# A nanobody against the FliN-like C-terminal domain

The nanobody covers a surface built mostly of β-strands, where exposed backbone edges and aliphatic side chains lie among acidic residues. This surface belongs to a flagellar motor switch protein FliN-like C-terminal domain-containing protein. All structures and outcomes here are predicted, not measured, and real binding may differ.

Target sequence: MAVRSIDKSQWNAFLAGLSDALIGKRAEIEVGSLDLGDQILVERLPLVAISYDPRDDLISVRLESLDHLIRSPRELYVDVGLGGLSYLEVVDGEGARQIIKLTDPLALPDPDSLAR

Starting nanobody: DVQLVESGGGLVNPGGSLRLSCAASGRTFGVRIMGWFRQAPGKEREFVVAINRFGSTYDAVSLEGRFTISRDNAKNTVYLQINSLRPEDTAVYYCASDLSAIVGHIELPEGYDYWGQGTLVTVSS

Computed backbone of the complex, before any changes:
Amino acid sequence: MAVRSIDKSQWNAFLAGLSDALIGKRAEIEVGSLDLGDQILVERLPLVAISYDPRDDLISVRLESLDHLIRSPRELYVDVGLGGLSYLEVVDGEGARQIIKLTDPLALPDPDSLAR
Amino acid sequence: DVQLVESGGGLVNPGGSLRLSCAASGRTFGVRIMGWFRQAPGKEREFVVAINRFGSTYDAVSLEGRFTISRDNAKNTVYLQINSLRPEDTAVYYCASDLSAIVGHIELPEGYDYWGQGTLVTVSS
């Protein structure tokens, strides 16, 4: 129902916990910036995993055929509405928005449970 | 228009490494995506890896992390580091630039506007 910021100290556990529920969901990846606008670069590919590695400071979005690697991520937001989780947004070190949008929202029994 | 020139190809032994370069020149303002494709004899052009202007990458899973892209924005140059080379990596490697569509598929060659001439990598068997 609201966009929620996830504190960076919790990204590793949060994304690991979310990743299993996302297996097989089809994702769109959009990259946007103020000076160049938005572009969809990946359309409707099945998700396999999402993770954060604190040693490399790297968010990895693994799709069926592609790995999307976001280096030096600064901020992480999730959007949870009545239908469930609809997207994750990463703001990278250059301020670009990288949006992983689910084609069909992930239904959750309790929206507040995403942080575990 | 953008011109792309690849270099660094050659003959290598299995297990070896190569670093390919792709220099972009001409009208490079606004270039969002640079990437590498390869084409083995008798095969279709295959996506290897791409990088956006912000440093995030898109890597083909089938290549098992052996291919790493990096960029130098000041020189408008991207590099492809190829490690643990195998005979099946023998191919012409192409640099490609710029998806023009609002909805693009970064892994497909027909979306890219500009292409280099290619550089041959041969891995001895």
């Amino acid at each position: 129902m609201a966009v929620r910021s996830i504190d960076k100290s919790q990204w590793n556990a949060f994304l690991a916990g979310l990743s299993d529920a996302l297996i097989g969901k089809r994702a769109e990846i959009e990259v946007g910036s103020l000076d160049l606008g938005d572009q969809i670069l990946v359309e409707r590919l099945p998700l396999v995993a999402i993770s954060y590695d604190p040693r490399d400071d790297l968010i990895s979005v693994r799709l069926e055929s592609l790995d999307h690697l976001i280096r030096s991520p600064r901020e992480l937001y999730v959007d949870v509405g009545l239908g469930g989780l609809s997207y994750l947004e990463v703001v990278d070190g250059e301020g670009a928005r990288q949006i992983i949008k689910l084609t069909d929202p992930l239904a959750l029994p309790d929206p507040d449970s995403l942080a575990r | 228009d953008v011109q792309l020139v690849e270099s660094g190809g050659g003959l290598v032994n299995p297990g070896g490494s190569l670093r390919l370069s792709c220099a972009a020149s001409g009208r490079t303002f606004g270039v969002r995506i640079m990437g590498w494709f390869r084409q083995a004899p008798g095969k279709e052009r295959e996506f290897v890896v791409a990088i956006n202007r912000f440093g995030s990458t898109y890597d083909a899973v089938s290549l098992e992390g052996r291919f790493t892209i990096s960029r130098d924005n000041a020189k408008n140059t991207v590099y492809l580091q190829i490690n643990s080379l195998r005979p099946e990596d023998t191919a012409v490697y192409y640099c490609a630039s710029d998806l023009s569509a609002i909805v693009g598929h970064i892994e497909l060659p027909e979306g890219y506007d500009y292409w280099g001439q290619g550089t041959l990598v041969t891995v001895s068997s």

Residues are numbered sequentially along each chain, not by an antibody scheme. Each candidate is made from, and compared with, the best design so far, called the template.

## 1. G30S/Y58H

G30S in CDR1 with Y58H in CDR2 gives a much poorer predicted binder. G30 has no steady target contact, whereas Y58 rests against the target's L41, V42 and H68. The candidate cannot be placed reliably on the target. The smaller, more polar histidine may cover this patch poorly, although the two mutations are not separated.

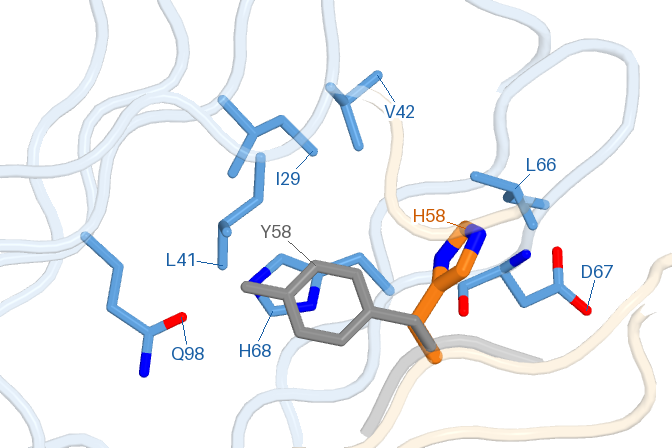
Y58H overlaid on the template's pose, with the old side chain gray, the new one orange and target residues, including L41, V42 and H68, blue. Here and below, any dashes link polar atoms that lie close in one sampled model; the text follows the consensus of the predictions, so the two can differ.

## 2. S56V

S56V in CDR2 is expected to reduce affinity. Serine hydrogen-bonds to the target's Q98; valine, lacking a hydroxyl, leans on H68 instead. Binder T57 exchanges a hydrogen bond with target H68 for one with R71, and bonds to the target backbone at L36 and I40 disappear. The new packing apparently does not repay these polar losses.

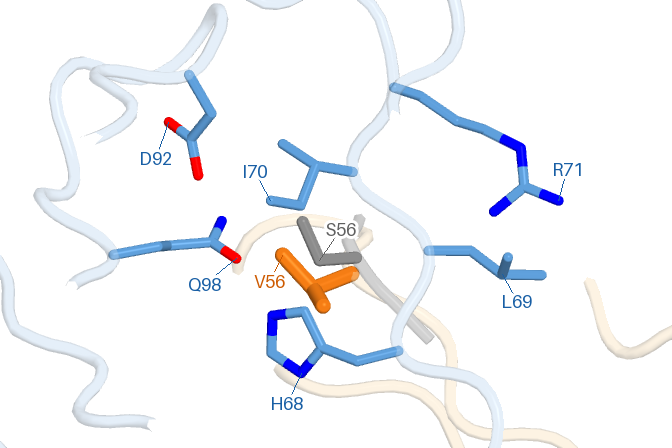
S56V beside target H68, R71 and Q98.

## 3. G55W/H105K

G55W/H105K comes out about level in the prediction, and the template stays. In CDR2, tryptophan reaches target E94, where glycine only grazed R71. In CDR3, lysine gives up the histidine's hydrogen bond to target E43. Binder R53 gains a salt bridge to target D38 but leaves L36, so gains and losses may cancel.

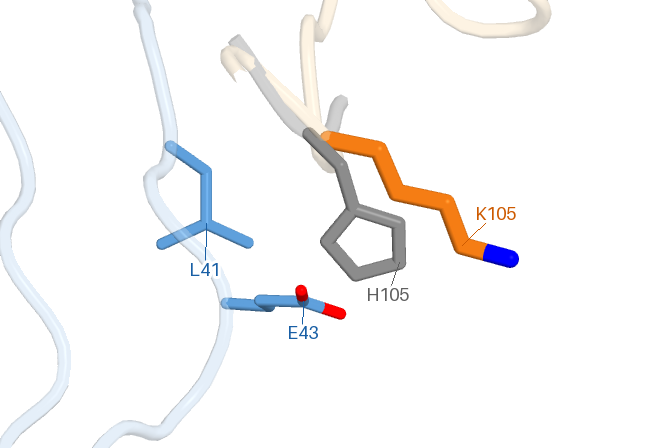
H105K beside target L41 and E43.

## 4. Y58N/V103G

Y58N/V103G falls far behind in the prediction. No dependable binding arrangement emerges. Asparagine removes the ring that covered target L41, V42 and H68, while glycine removes the CDR3 side chain lying on target I40. Either loss of nonpolar surface could contribute.

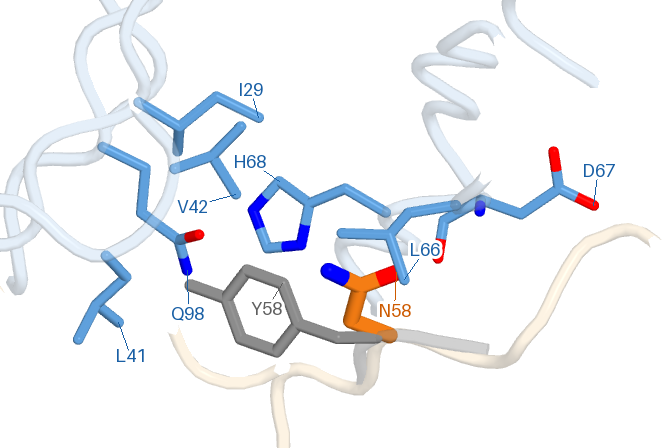
Y58N overlaid on the template's pose, near target L41, V42 and H68.

## 5. I102E

I102E in CDR3 leaves predicted affinity essentially unchanged and is not kept. Both residues make the same main-chain hydrogen bond with target I40, which probably explains why such different side chains are tolerated. Contacts shift elsewhere without evident net cost.

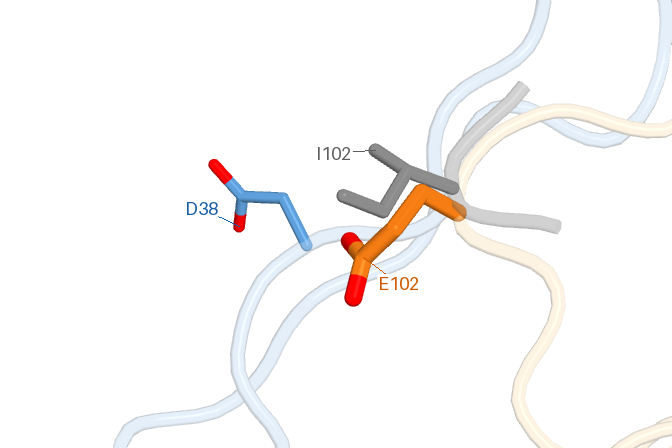
I102E near target D38.

## 6. V103I/I106L

The CDR3 pair V103I/I106L is a poorer predicted binder. Position 103 moves its packing from target I40 to L41 and gains a main-chain bond to I40. Leucine 106 spreads from target L41 onto V42 and L66 but loses the main-chain bond to L41. Broader contact need not mean a better fit.

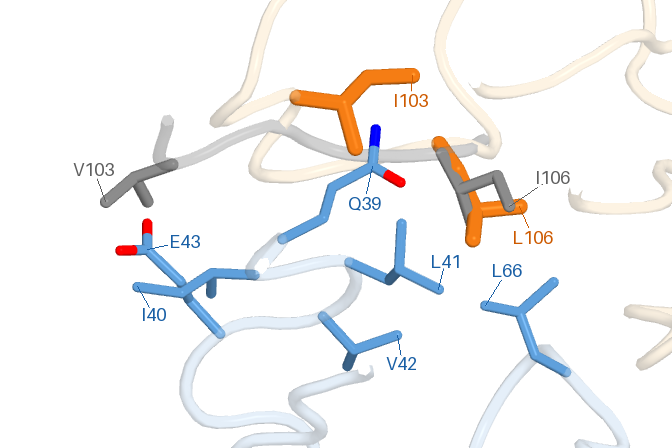
V103I and I106L with target I40, L41, V42 and L66.

## 7. R32K/Y58S

R32K/Y58S is expected to reduce affinity sharply. In the template, R32 of CDR1 lies against target L36 and hydrogen-bonds to its backbone; the candidate's placement is too uncertain to compare. Lysine keeps the charge but not the guanidinium group, and serine cannot fill the tyrosine's space. Loss of Y58 is a recurring suspect, though always with a second mutation.

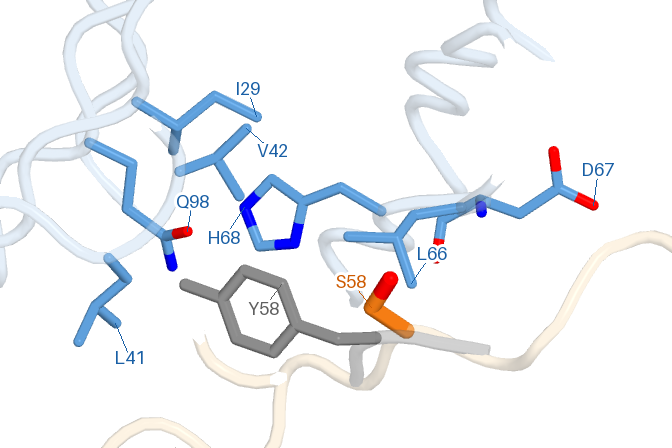
Y58S overlaid on the template's pose, near target L41, V42 and H68.

## 8. F54N

F54N in CDR2 comes out ahead in the prediction and becomes the template. Phenylalanine touches target V31, S33, E94 and A96. Asparagine stays against E94 and adds a hydrogen bond to D92. A small amide that can donate to a carboxylate plausibly suits this acidic corner better than a nonpolar ring.

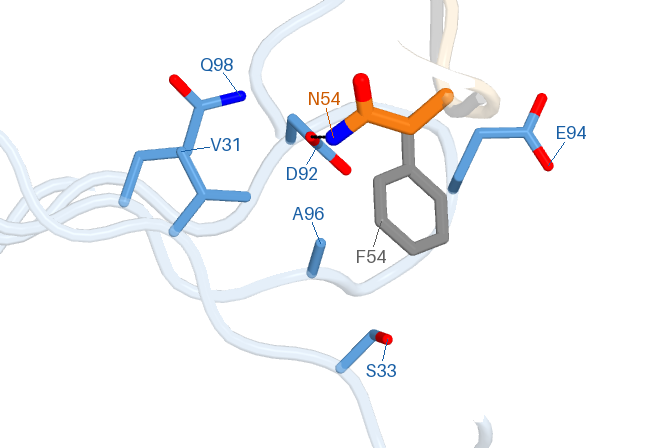
F54N among target V31, D92, E94 and A96.

## 9. I33F/V103M

With I33F/V103M, the nanobody is a poorer predicted binder. Phenylalanine in CDR1 meets target L41 just as isoleucine did, gaining no new partner for its bulk. Methionine has no lasting contact where V103 brushed target I40 and E43. These small differences do not clearly explain the decline.

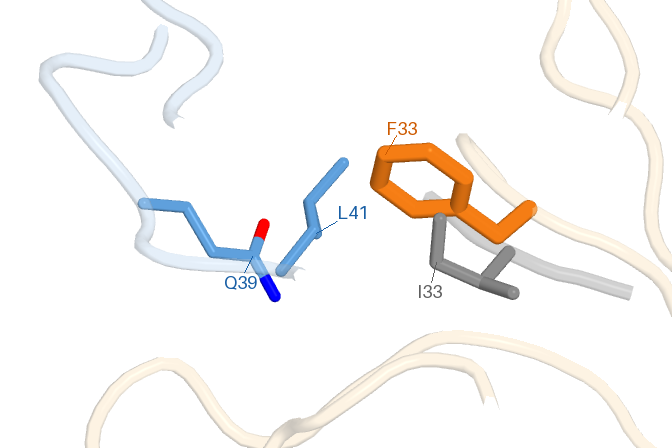
I33F beside target Q39 and L41.

## 10. D59S

Predicted affinity holds about steady with D59S, which is not adopted here. This CDR2 position pairs its backbone with that of target D67, whichever side chain it carries. Removing a negative charge near an aspartate might seem helpful, but alone it brings no clear benefit.

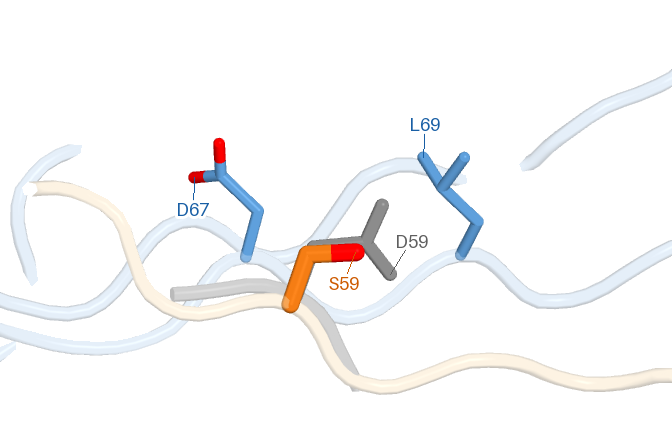
D59S beside target D67 and L69.

## 11. Y58V/V103K

Y58V/V103K comes out far behind in the prediction. Valine 58 touches target L66 and H68 but no longer reaches L41 or V42, and lysine 103 finds no stable partner despite the nearby target E43. The lost reach suggests that position 58 needs size as well as hydrophobicity, though the lysine may share the blame.

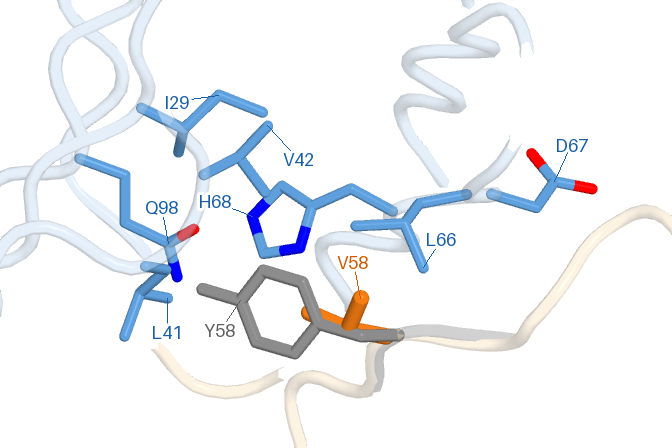
Y58V among target L41, V42, L66 and H68.

## 12. I106L

On its own, I106L is expected to reduce affinity greatly. Leucine retains the main-chain bond to target L41 and adds packing against it, so the contacts do not account for the result. Candidate 6 also carries this leucine and also falls behind; perhaps β-branched isoleucine better supports the shape of CDR3.

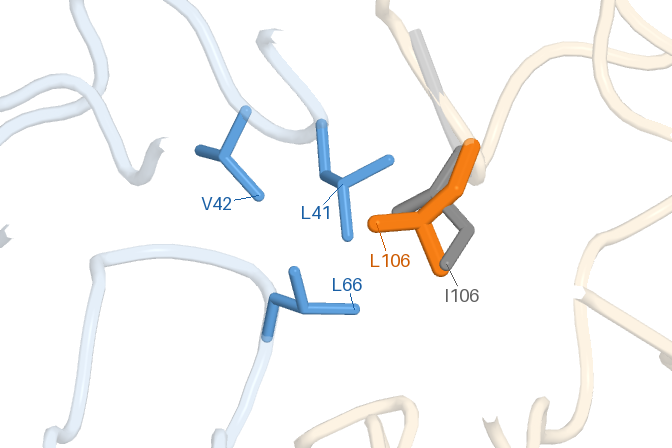
I106L beside target L41, V42 and L66.

## 13. D59S/G104A

D59S/G104A is expected to enhance affinity, and both mutations join F54N in the template. The two positions keep their main-chain bonds, to target D67 and I40 respectively. Elsewhere, binder R32 gains a hydrogen bond to the backbone of target G37 and contact with Q39, while binder Y58 gains a hydrogen bond to target H68.

Since D59S alone is neutral on the same template, G104A appears to make the difference, by itself or together with the serine. Alanine restricts backbone motion and may steady CDR3 against the target strand.

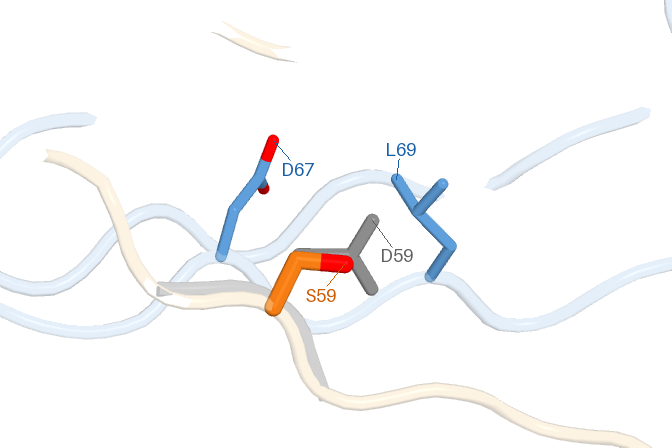
D59S with neighboring target residues D67 and L69.

## 14. R53F/S100N

R53F/S100N yields a far poorer predicted binder. R53 in CDR2 forms a salt bridge with target D35 and lies along L36. Phenylalanine contacts V31, S33 and L36 but cannot pair with the charge. In CDR3, asparagine loses the serine's glancing contact with target Q39. Hydrogen bonds from binder L99 and A101 to Q39, and from R32 to target G37, also vanish, suggesting a disturbance across the loops.

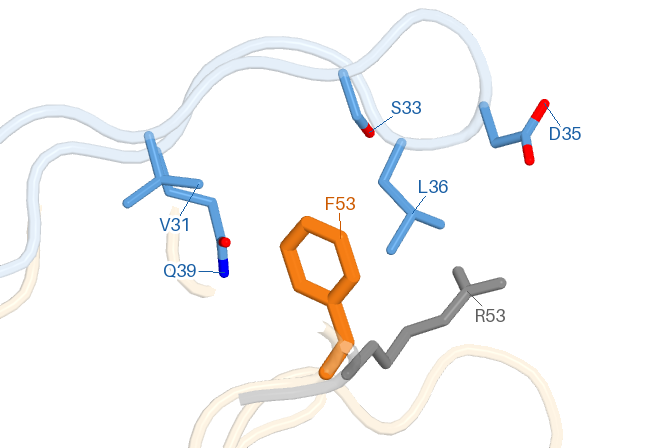
R53F among target V31, S33, D35 and L36.

## 15. R53N/N54Y

The prediction puts R53N/N54Y behind the template. Asparagine 53 loses the salt bridge to target D35 and hardly reaches L36. Tyrosine 54 keeps contact with target E94 and A96 but drops the hydrogen bond to D92. Each mutation takes a partner from a target carboxylate, so either could be responsible.

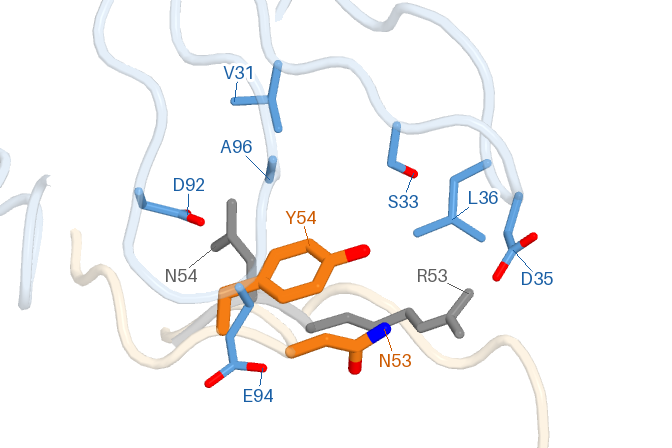
R53N and N54Y with target D35, L36, D92 and E94.

## 16. R53Y

R53Y alone is expected to reduce affinity severely. The candidate has no trustworthy placement, so its contacts cannot be read. Tyrosine cannot reproduce the salt bridge to target D35. Every replacement tried here removes the positive charge, which supports the inference that this pairing matters.

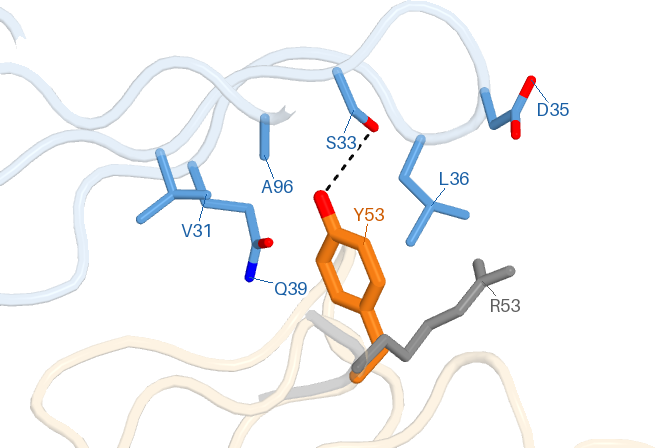
R53Y overlaid on the template's pose, near target D35 and L36.

## The resulting design and the target's preferences

Candidate 13, carrying F54N/D59S/G104A, is the best overall. It is a far better predicted binder than the starting nanobody, and its interface is modelled with confidence.

Final sequence: DVQLVESGGGLVNPGGSLRLSCAASGRTFGVRIMGWFRQAPGKEREFVVAINRNGSTYSAVSLEGRFTISRDNAKNTVYLQINSLRPEDTAVYYCASDLSAIVAHIELPEGYDYWGQGTLVTVSS

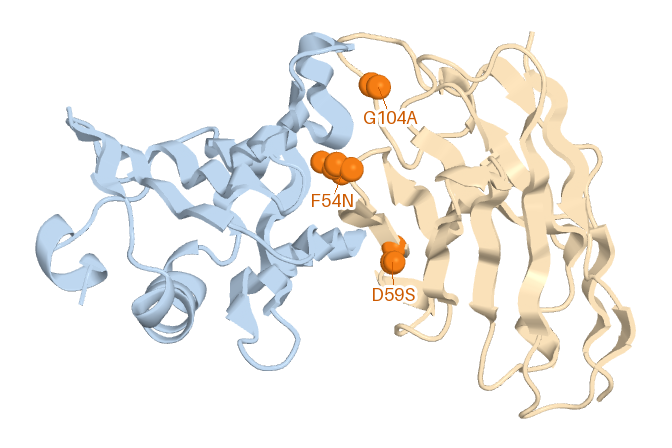
The whole final complex, with the target pale blue, the binder pale orange and side chains that differ from the start as orange spheres.

The predictions favor a binder that pairs its backbone with two stretches of the target: binder 57, 59 and 61 with target L69, D67 and S65, and binder 102, 104 and 106 with target I40 and L41. Positions 59 and 102 tolerate the substitutions tried, while alanine appears preferable at 104 and isoleucine at 106.

Between these stretches, the favored designs keep a large aromatic side chain, Y58, across target L41, V42 and H68. Around it they supply matched polar partners: positively charged R53 for target D35, the amide of N54 for D92 and the hydroxyl of S56 for Q98, with R32 bonding to the target backbone at L36 and G37.

The predictions argue against shrinking position 58, removing the charge at 53, putting leucine at 106, or trading the hydrogen bonds at 54 and 56 for nonpolar bulk.